Sequence changes in a minibinder against alkylmercury lyase

The target was alkylmercury lyase from the Terrabacteria group.

Target sequence: MRVDVLVFEGCPNGDASWELVRRVAQEECPLAELRLVDVPDAESAERLRFLGSPSVQVDGEDIEASRLGDESFSYSCRVYRTEEGTSGAVPESLVREALRRRVAQP

Starting binder sequence: SEMIRRALIIFAQYLIKEEPLDAEEAKRALEEAGFEEVEAKDDPKRDGVVAASRKQKVGFLVSAKEDRAPLIKFSEALRLLQ

Predicted structure:
Amino acid sequence: MRVDVLVFEGCPNGDASWELVRRVAQEECPLAELRLVDVPDAESAERLRFLGSPSVQVDGEDIEASRLGDESFSYSCRVYRTEEGTSGAVPESLVREALRRRVAQP
Amino acid sequence: SEMIRRALIIFAQYLIKEEPLDAEEAKRALEEAGFEEVEAKDDPKRDGVVAASRKQKVGFLVSAKEDRAPLIKFSEALRLLQ
């Protein structure tokens, strides 16, 4: 299982999201391969199926279930809606649930 | 490009703070980031804006409905601005 954190250079939420994913993956799936992936341009964004900075993919699939079937890949920023409000960083609960789902269904 | 990344980050801040963004504000934000010959238009279908820089040949689409602020092709931005 591979977990990719995709960001573009200078993303203000990139470091926080990377550290969050490292911590949660250590707790939920310590054998997972983790990568921090730089997305440098629009062509790379399409090739990597990038839905905006920051993104998290598990085996190439975005962790946000509401984005399934969304193929609007672009060099972009995205925001996440949580119970605490709108955030530019990846929510911890979203990461944890996605990883637990993959561990439960190997 | 640093200018493009700066613009995307600025637009994302409007989405994060849930602050209203209209065409005039989007134009100002792009000009402050260094873009020239900027045109912008409200896009109520997406609860957002579309903008382009004719000098730098880039377009932006800010969508509160999609929680995203993508760079778009210049030709697509011009089509949406018509």

None of these binders was made or assayed; all structures and binding effects were computed.

The first variant carried I16L, in the binder's first helix, where the isoleucine lay against target V79 and G88. Introduced into the starting design, it produced no net change in predicted binding and was not kept. Leucine held those contacts and also reached target T86 and S87, suggesting that either aliphatic shape suited this spot.

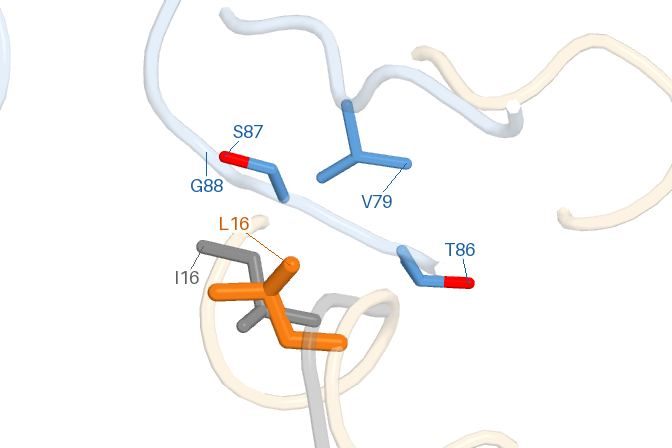
I16L beside target V79, T86, S87 and G88, with the old side chain gray, the new one orange and target residues blue. Each close-up shows one of several predicted models, with close polar atoms joined by dashes; the description keeps to bonds found in a majority of the models.

R5Y+I16L paired that change with another in the same helix. Binder R5 had rested on target F8, E9 and Y75, forming a salt bridge with E9 and a hydrogen bond to its backbone. What the pair did to modelled binding was weaken it greatly. Y5 gave up target E9 and Y75 for P12, C77 and the S53 backbone, while binder L15 and L16 lost their hold. Since I16L alone was tolerated, the tyrosine had probably displaced the helix.

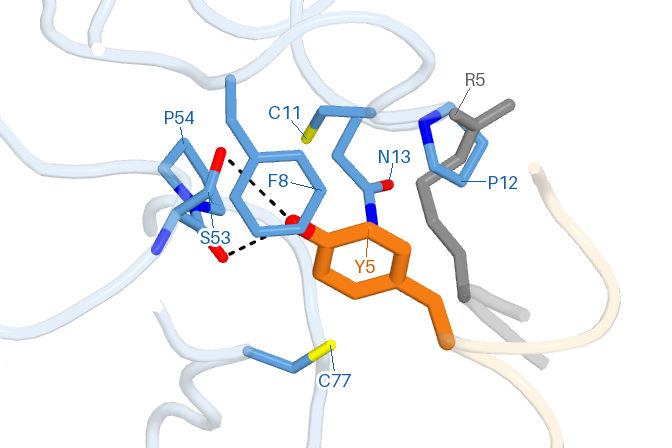
R5Y near target F8, P12, S53 and C77, with the old binder laid onto the new pose.

K65E reversed the charge of a binder loop residue that had no stable contact with the target. Where this change was made, predicted affinity was preserved, and the running best stood. The glutamate also stayed clear of the target, which probably explained the indifference.

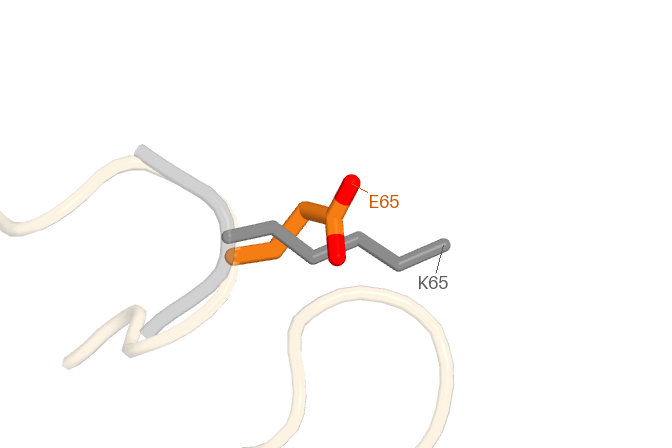
K65E, with no target residue near enough to be drawn.

I9S replaced a first-helix isoleucine that sat against target F8 and P12. In this event, affinity was expected to decrease. Serine only grazed target G10, P12 and C77, and binder L8 lost target S76. A small polar side chain presumably could not cover the nonpolar rings as isoleucine had.

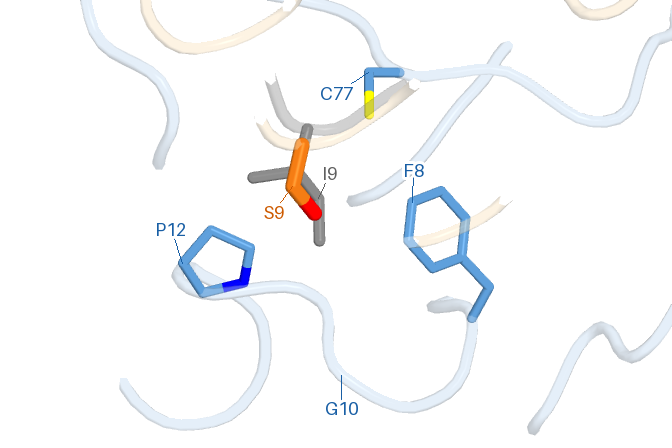
I9S with target F8, G10, P12 and C77.

I16F put an aromatic ring in place of the binder isoleucine touching target V79 and G88. Its predicted status was diminished affinity versus the running best. Phenylalanine met target T86 and S87 but left V79 and G88. Leucine had kept both, so the ring may have been too bulky to settle there.

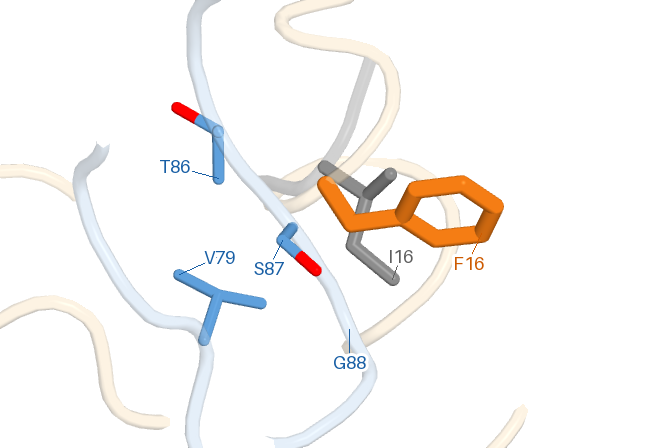
I16F with target V79, T86, S87 and G88.

A12L enlarged a first-helix residue that rested on target C77. Introduced into the running best, it made no net difference to computed binding and was not adopted. Leucine added contact with target P12, but binder I16 lost target V79, and the two effects may have cancelled.

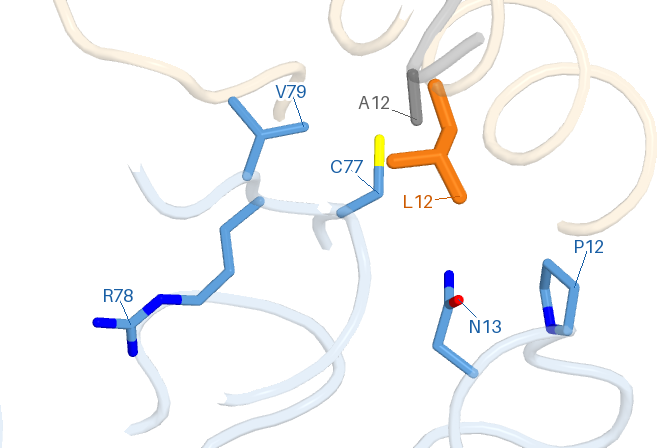
A12L with target P12, C77 and V79.

A12Y+A69D altered both binder alanines facing target C77: A12 touched it from the helix, and A69, in the fourth strand, paired with its backbone. What these changes did to predicted binding was weaken it severely. The complex could not be modelled reliably. A large ring and a charge near the same cysteine might each have been disruptive, but they were not tested separately.

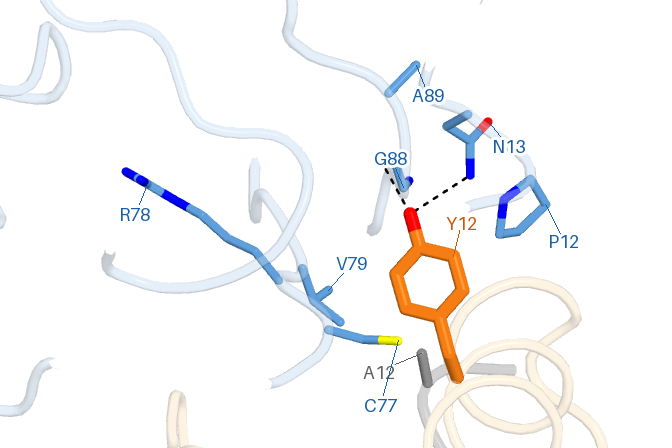
A12Y with target P12, C77, R78 and V79.

R5I+D67W removed the binder arginine contacting target F8, E9 and Y75, along with a fourth-strand aspartate that paired with the backbone of target V79 and formed a salt bridge with target R81. Where both were made, predicted affinity fell steeply. No dependable binding arrangement emerged. Both salt bridges had been given up, but this variant alone could not show which change mattered.

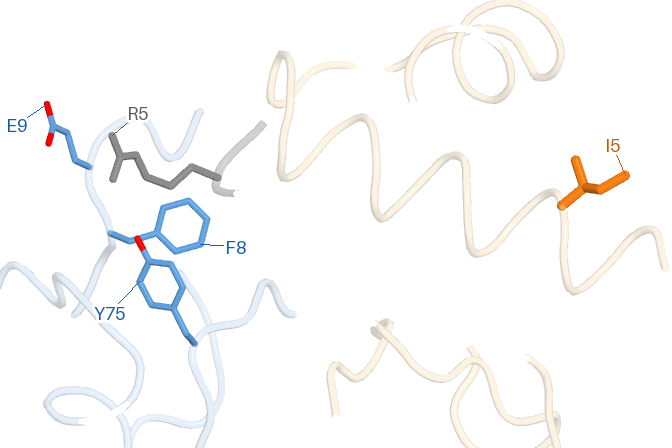
R5I near target F8, E9 and Y75, with the variant laid onto the earlier design's pose.

A69T changed the binder strand alanine that paired with the backbone of target C77. In this event, affinity was expected to increase, and the variant became the running best. Threonine kept the pairing and added a side-chain hydrogen bond to the C77 backbone. That bond may have helped, as may the preference of β-branched residues for strands.

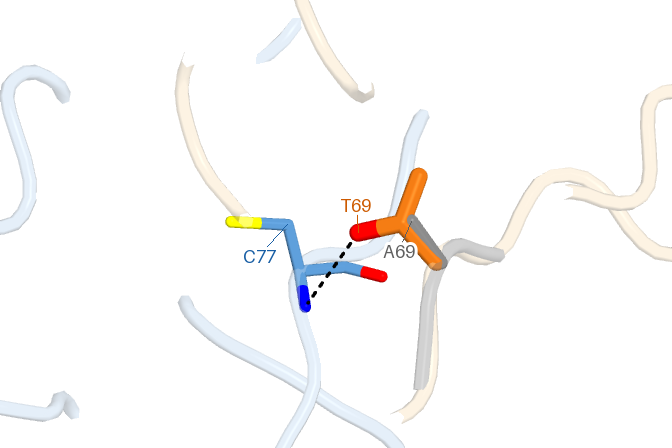
A69T with target C77.

L15I+L71Q altered binder L15, which lay on target V79 from the helix, and L71, which paired with the backbone of target Y75 and packed against that residue. The predicted status of the pair was lower affinity than the running best. I15 still touched target V79, whereas Q71 kept only the backbone pairing, and several other contacts shifted. Loss of nonpolar cover on target Y75 was a plausible cause, although neither change was isolated.

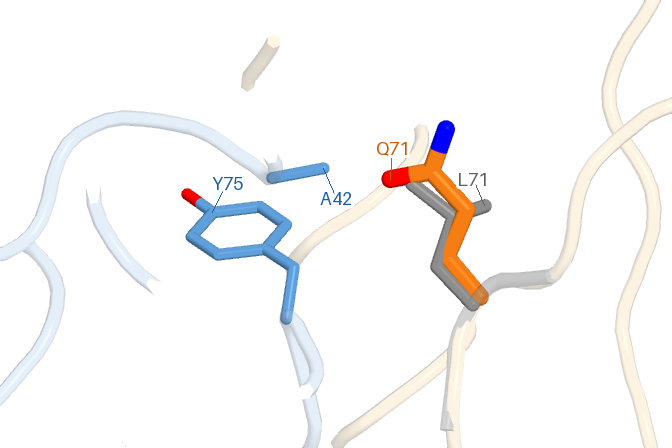
L71Q with target A42 and Y75.

R5H+R68M replaced two binder arginines. R5 touched target F8, E9 and Y75. R68, in the fourth strand, formed a salt bridge with target D70, hydrogen-bonded to target S74 and the backbones of L51 and S72, and lay against target R78. Introduced into the running best, the pair produced a large loss in predicted binding. H5 kept the contacts of R5, but M68 only packed against target L51, R67 and R78. The vanished polar network was the likelier cause, though histidine could have contributed.

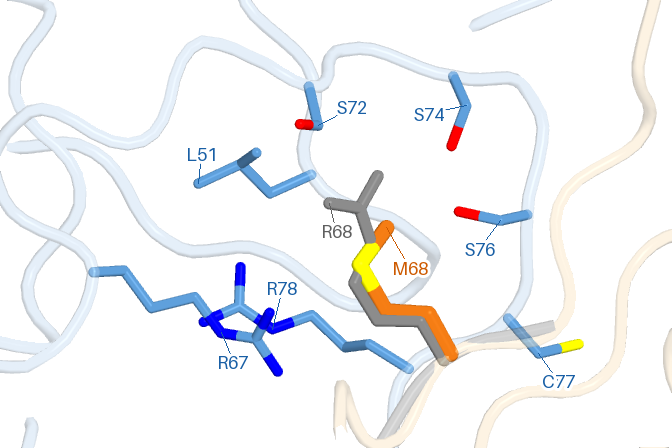
R68M with target L51, R67, S72, S74 and R78.

D67W+P70R changed two residues of the binder strand. D67 contacted target V79 and formed the salt bridge with target R81, while P70 scarcely reached target S74, Y75 and S76. What the pair did to modelled binding was strengthen it, and it was carried forward with A69T. W67 retained the backbone pairing and spread over target V79, R81 and T86, and R70 settled on target S74 and S76. Binder R68 gained a hydrogen bond to target S76, while T69 lost its extra one. A broader packing surface and removal of a proline from the strand could each have helped. The result also cast suspicion on R5I in the earlier R5I+D67W variant.

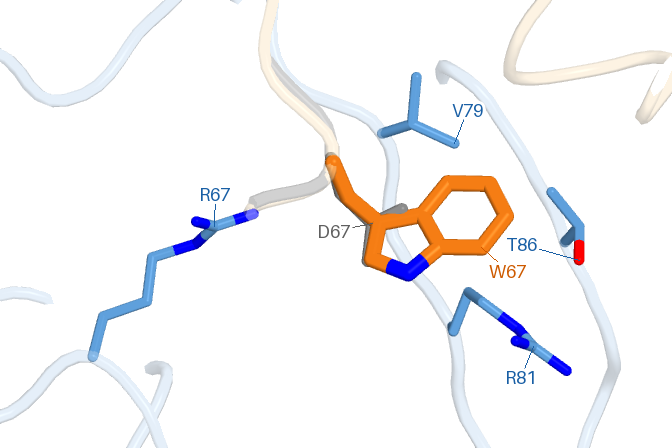
D67W with target R67, V79, R81 and T86.

I4M+L71I altered binder residues that packed on target Y75 from the helix and the strand, respectively. Where these changes were made, computed affinity dropped sharply. The binder could not be placed on the target with confidence. Both replacements were hydrophobic, so side-chain shape around this tyrosine may have mattered, but the responsible change was not identified.

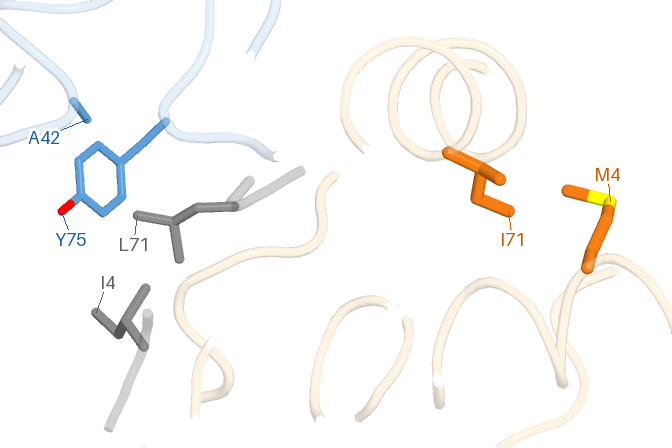
L71I and I4M near target A42 and Y75, with the variant laid onto the earlier design's pose.

R5K exchanged the binder arginine lying on target F8, E9 and Y75 for another long, basic residue. In this event, affinity was expected to stay put, and R5 was retained. Lysine still packed on target F8 and Y75 and bonded to the E9 backbone, suggesting that a flexible stem with a positive tip was sufficient.

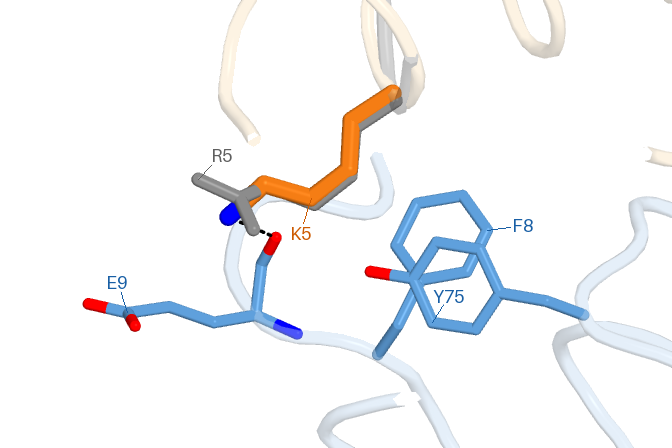
R5K with target F8, E9 and Y75.

R68F removed the binder arginine that bridged to target D70 and hydrogen-bonded to target L51, S72, S74 and S76. Its predicted status was diminished affinity versus the running best. Phenylalanine merely brushed target C77, presumably because a nonpolar ring had nothing to offer those polar partners.

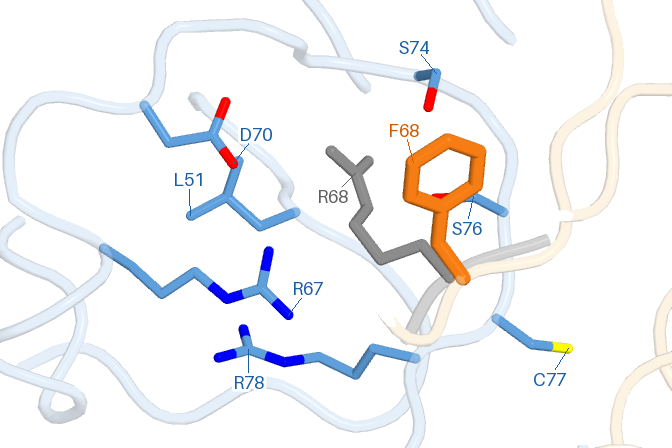
R68F with target L51, R67, D70, S74, S76 and C77.

R68E reversed the charge of the same binder arginine, which sat near the like-charged target R67 as well as target D70. Introduced into the running best, it produced a loss in predicted binding. Glutamate formed a salt bridge with target R67, but the arginine's network disappeared, and binder E66 lost its backbone bond to that same target residue. The new ion pair apparently did not compensate.

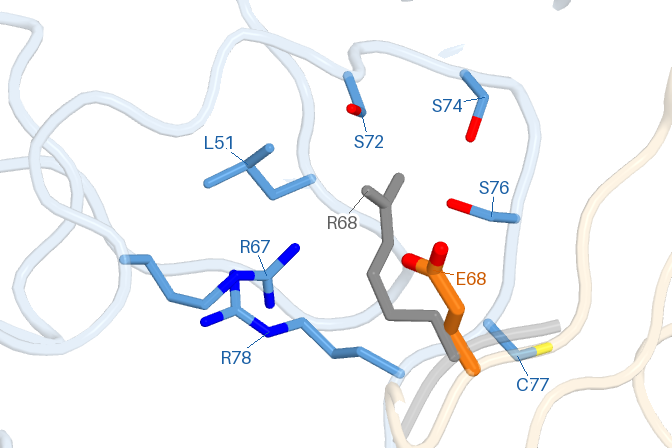
R68E with target L51, R67, S72, S74 and S76.

R5Q+L8I changed binder R5, on target F8, E9 and Y75, and binder L8, one helical turn away on target Y75 and S76. What they did to predicted binding was weaken it markedly. No trustworthy model of the complex resulted. The lost positive charge or the new β-branch in the helix could have been responsible.

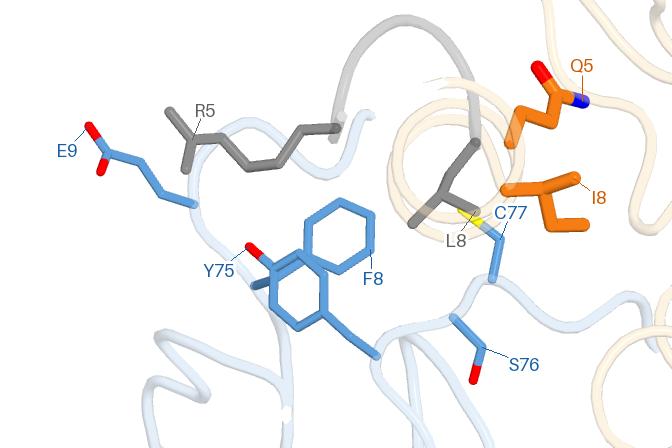
R5Q and L8I near target F8, E9, Y75 and S76, with the variant laid onto the earlier design's pose.

R70K replaced the binder strand arginine resting on target S74 and S76. Where this change was made, modelled affinity was preserved, and R70 stayed in the running best. Lysine kept both contacts and added a hydrogen bond to target S72, so the position did not appear to need arginine specifically.

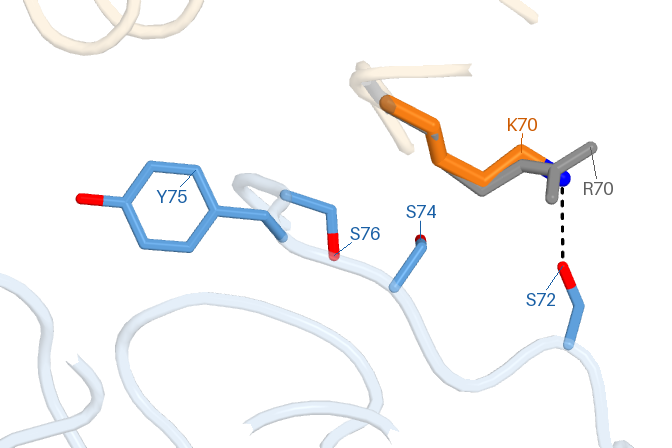
R70K with target S72, S74 and S76.

R68Y+R70K combined that change with replacement of the binder arginine anchored to target D70 and the nearby serines. In this event, affinity was expected to decrease. K70 still lay on target S74 and S76, but Y68 only skimmed target C77 and R78. Because R70K alone was neutral, the loss probably came from R68Y.

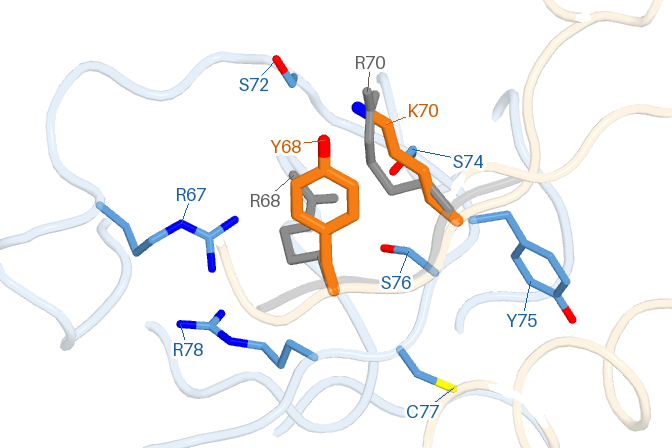
R68Y and R70K with target R67, S72, S74, S76, C77 and R78.

The best design overall carried D67W+A69T+P70R. It was predicted to bind far better than the starting design, and its interface was modelled with confidence.

Final binder sequence: SEMIRRALIIFAQYLIKEEPLDAEEAKRALEEAGFEEVEAKDDPKRDGVVAASRKQKVGFLVSAKEWRTRLIKFSEALRLLQ

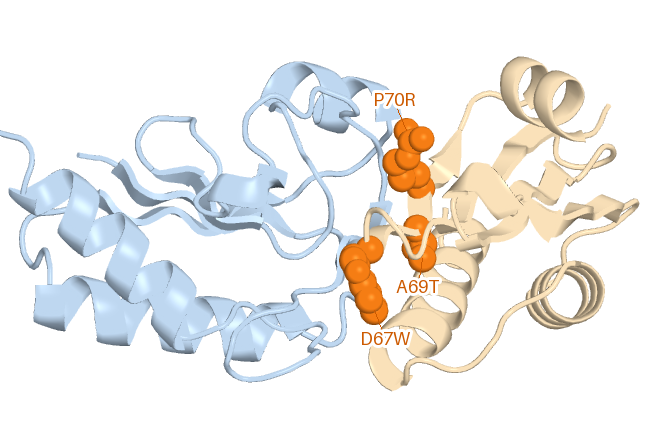
The final complex, with the target pale blue, the binder pale orange and side chains that differ from the start shown as orange spheres.

The predictions favored a binder strand, residues 67 to 71, paired with the backbone of target Y75, C77 and V79. Along it they favored threonine at 69, and tryptophan at 67 together with arginine or lysine in place of proline at 70. Arginine at binder 68, reaching target D70 and the surrounding hydrogen-bond acceptors, was preferred to every replacement tried. Leucine was best left at binder 71 against target Y75, although it was changed only alongside other residues.

In the binder helix, the predictions favored arginine or lysine at 5, isoleucine at 9 over target F8 and P12, alanine or leucine at 12, and isoleucine or leucine at 16 near target V79. They disfavored aromatic rings at binder 5, 16 and 68, serine at 9 and a negative charge at 68. Paired changes involving binder I4, L8 and L15, and A12Y+A69D, also lowered predicted binding, which argued for leaving the packing around target Y75, C77 and V79 largely intact.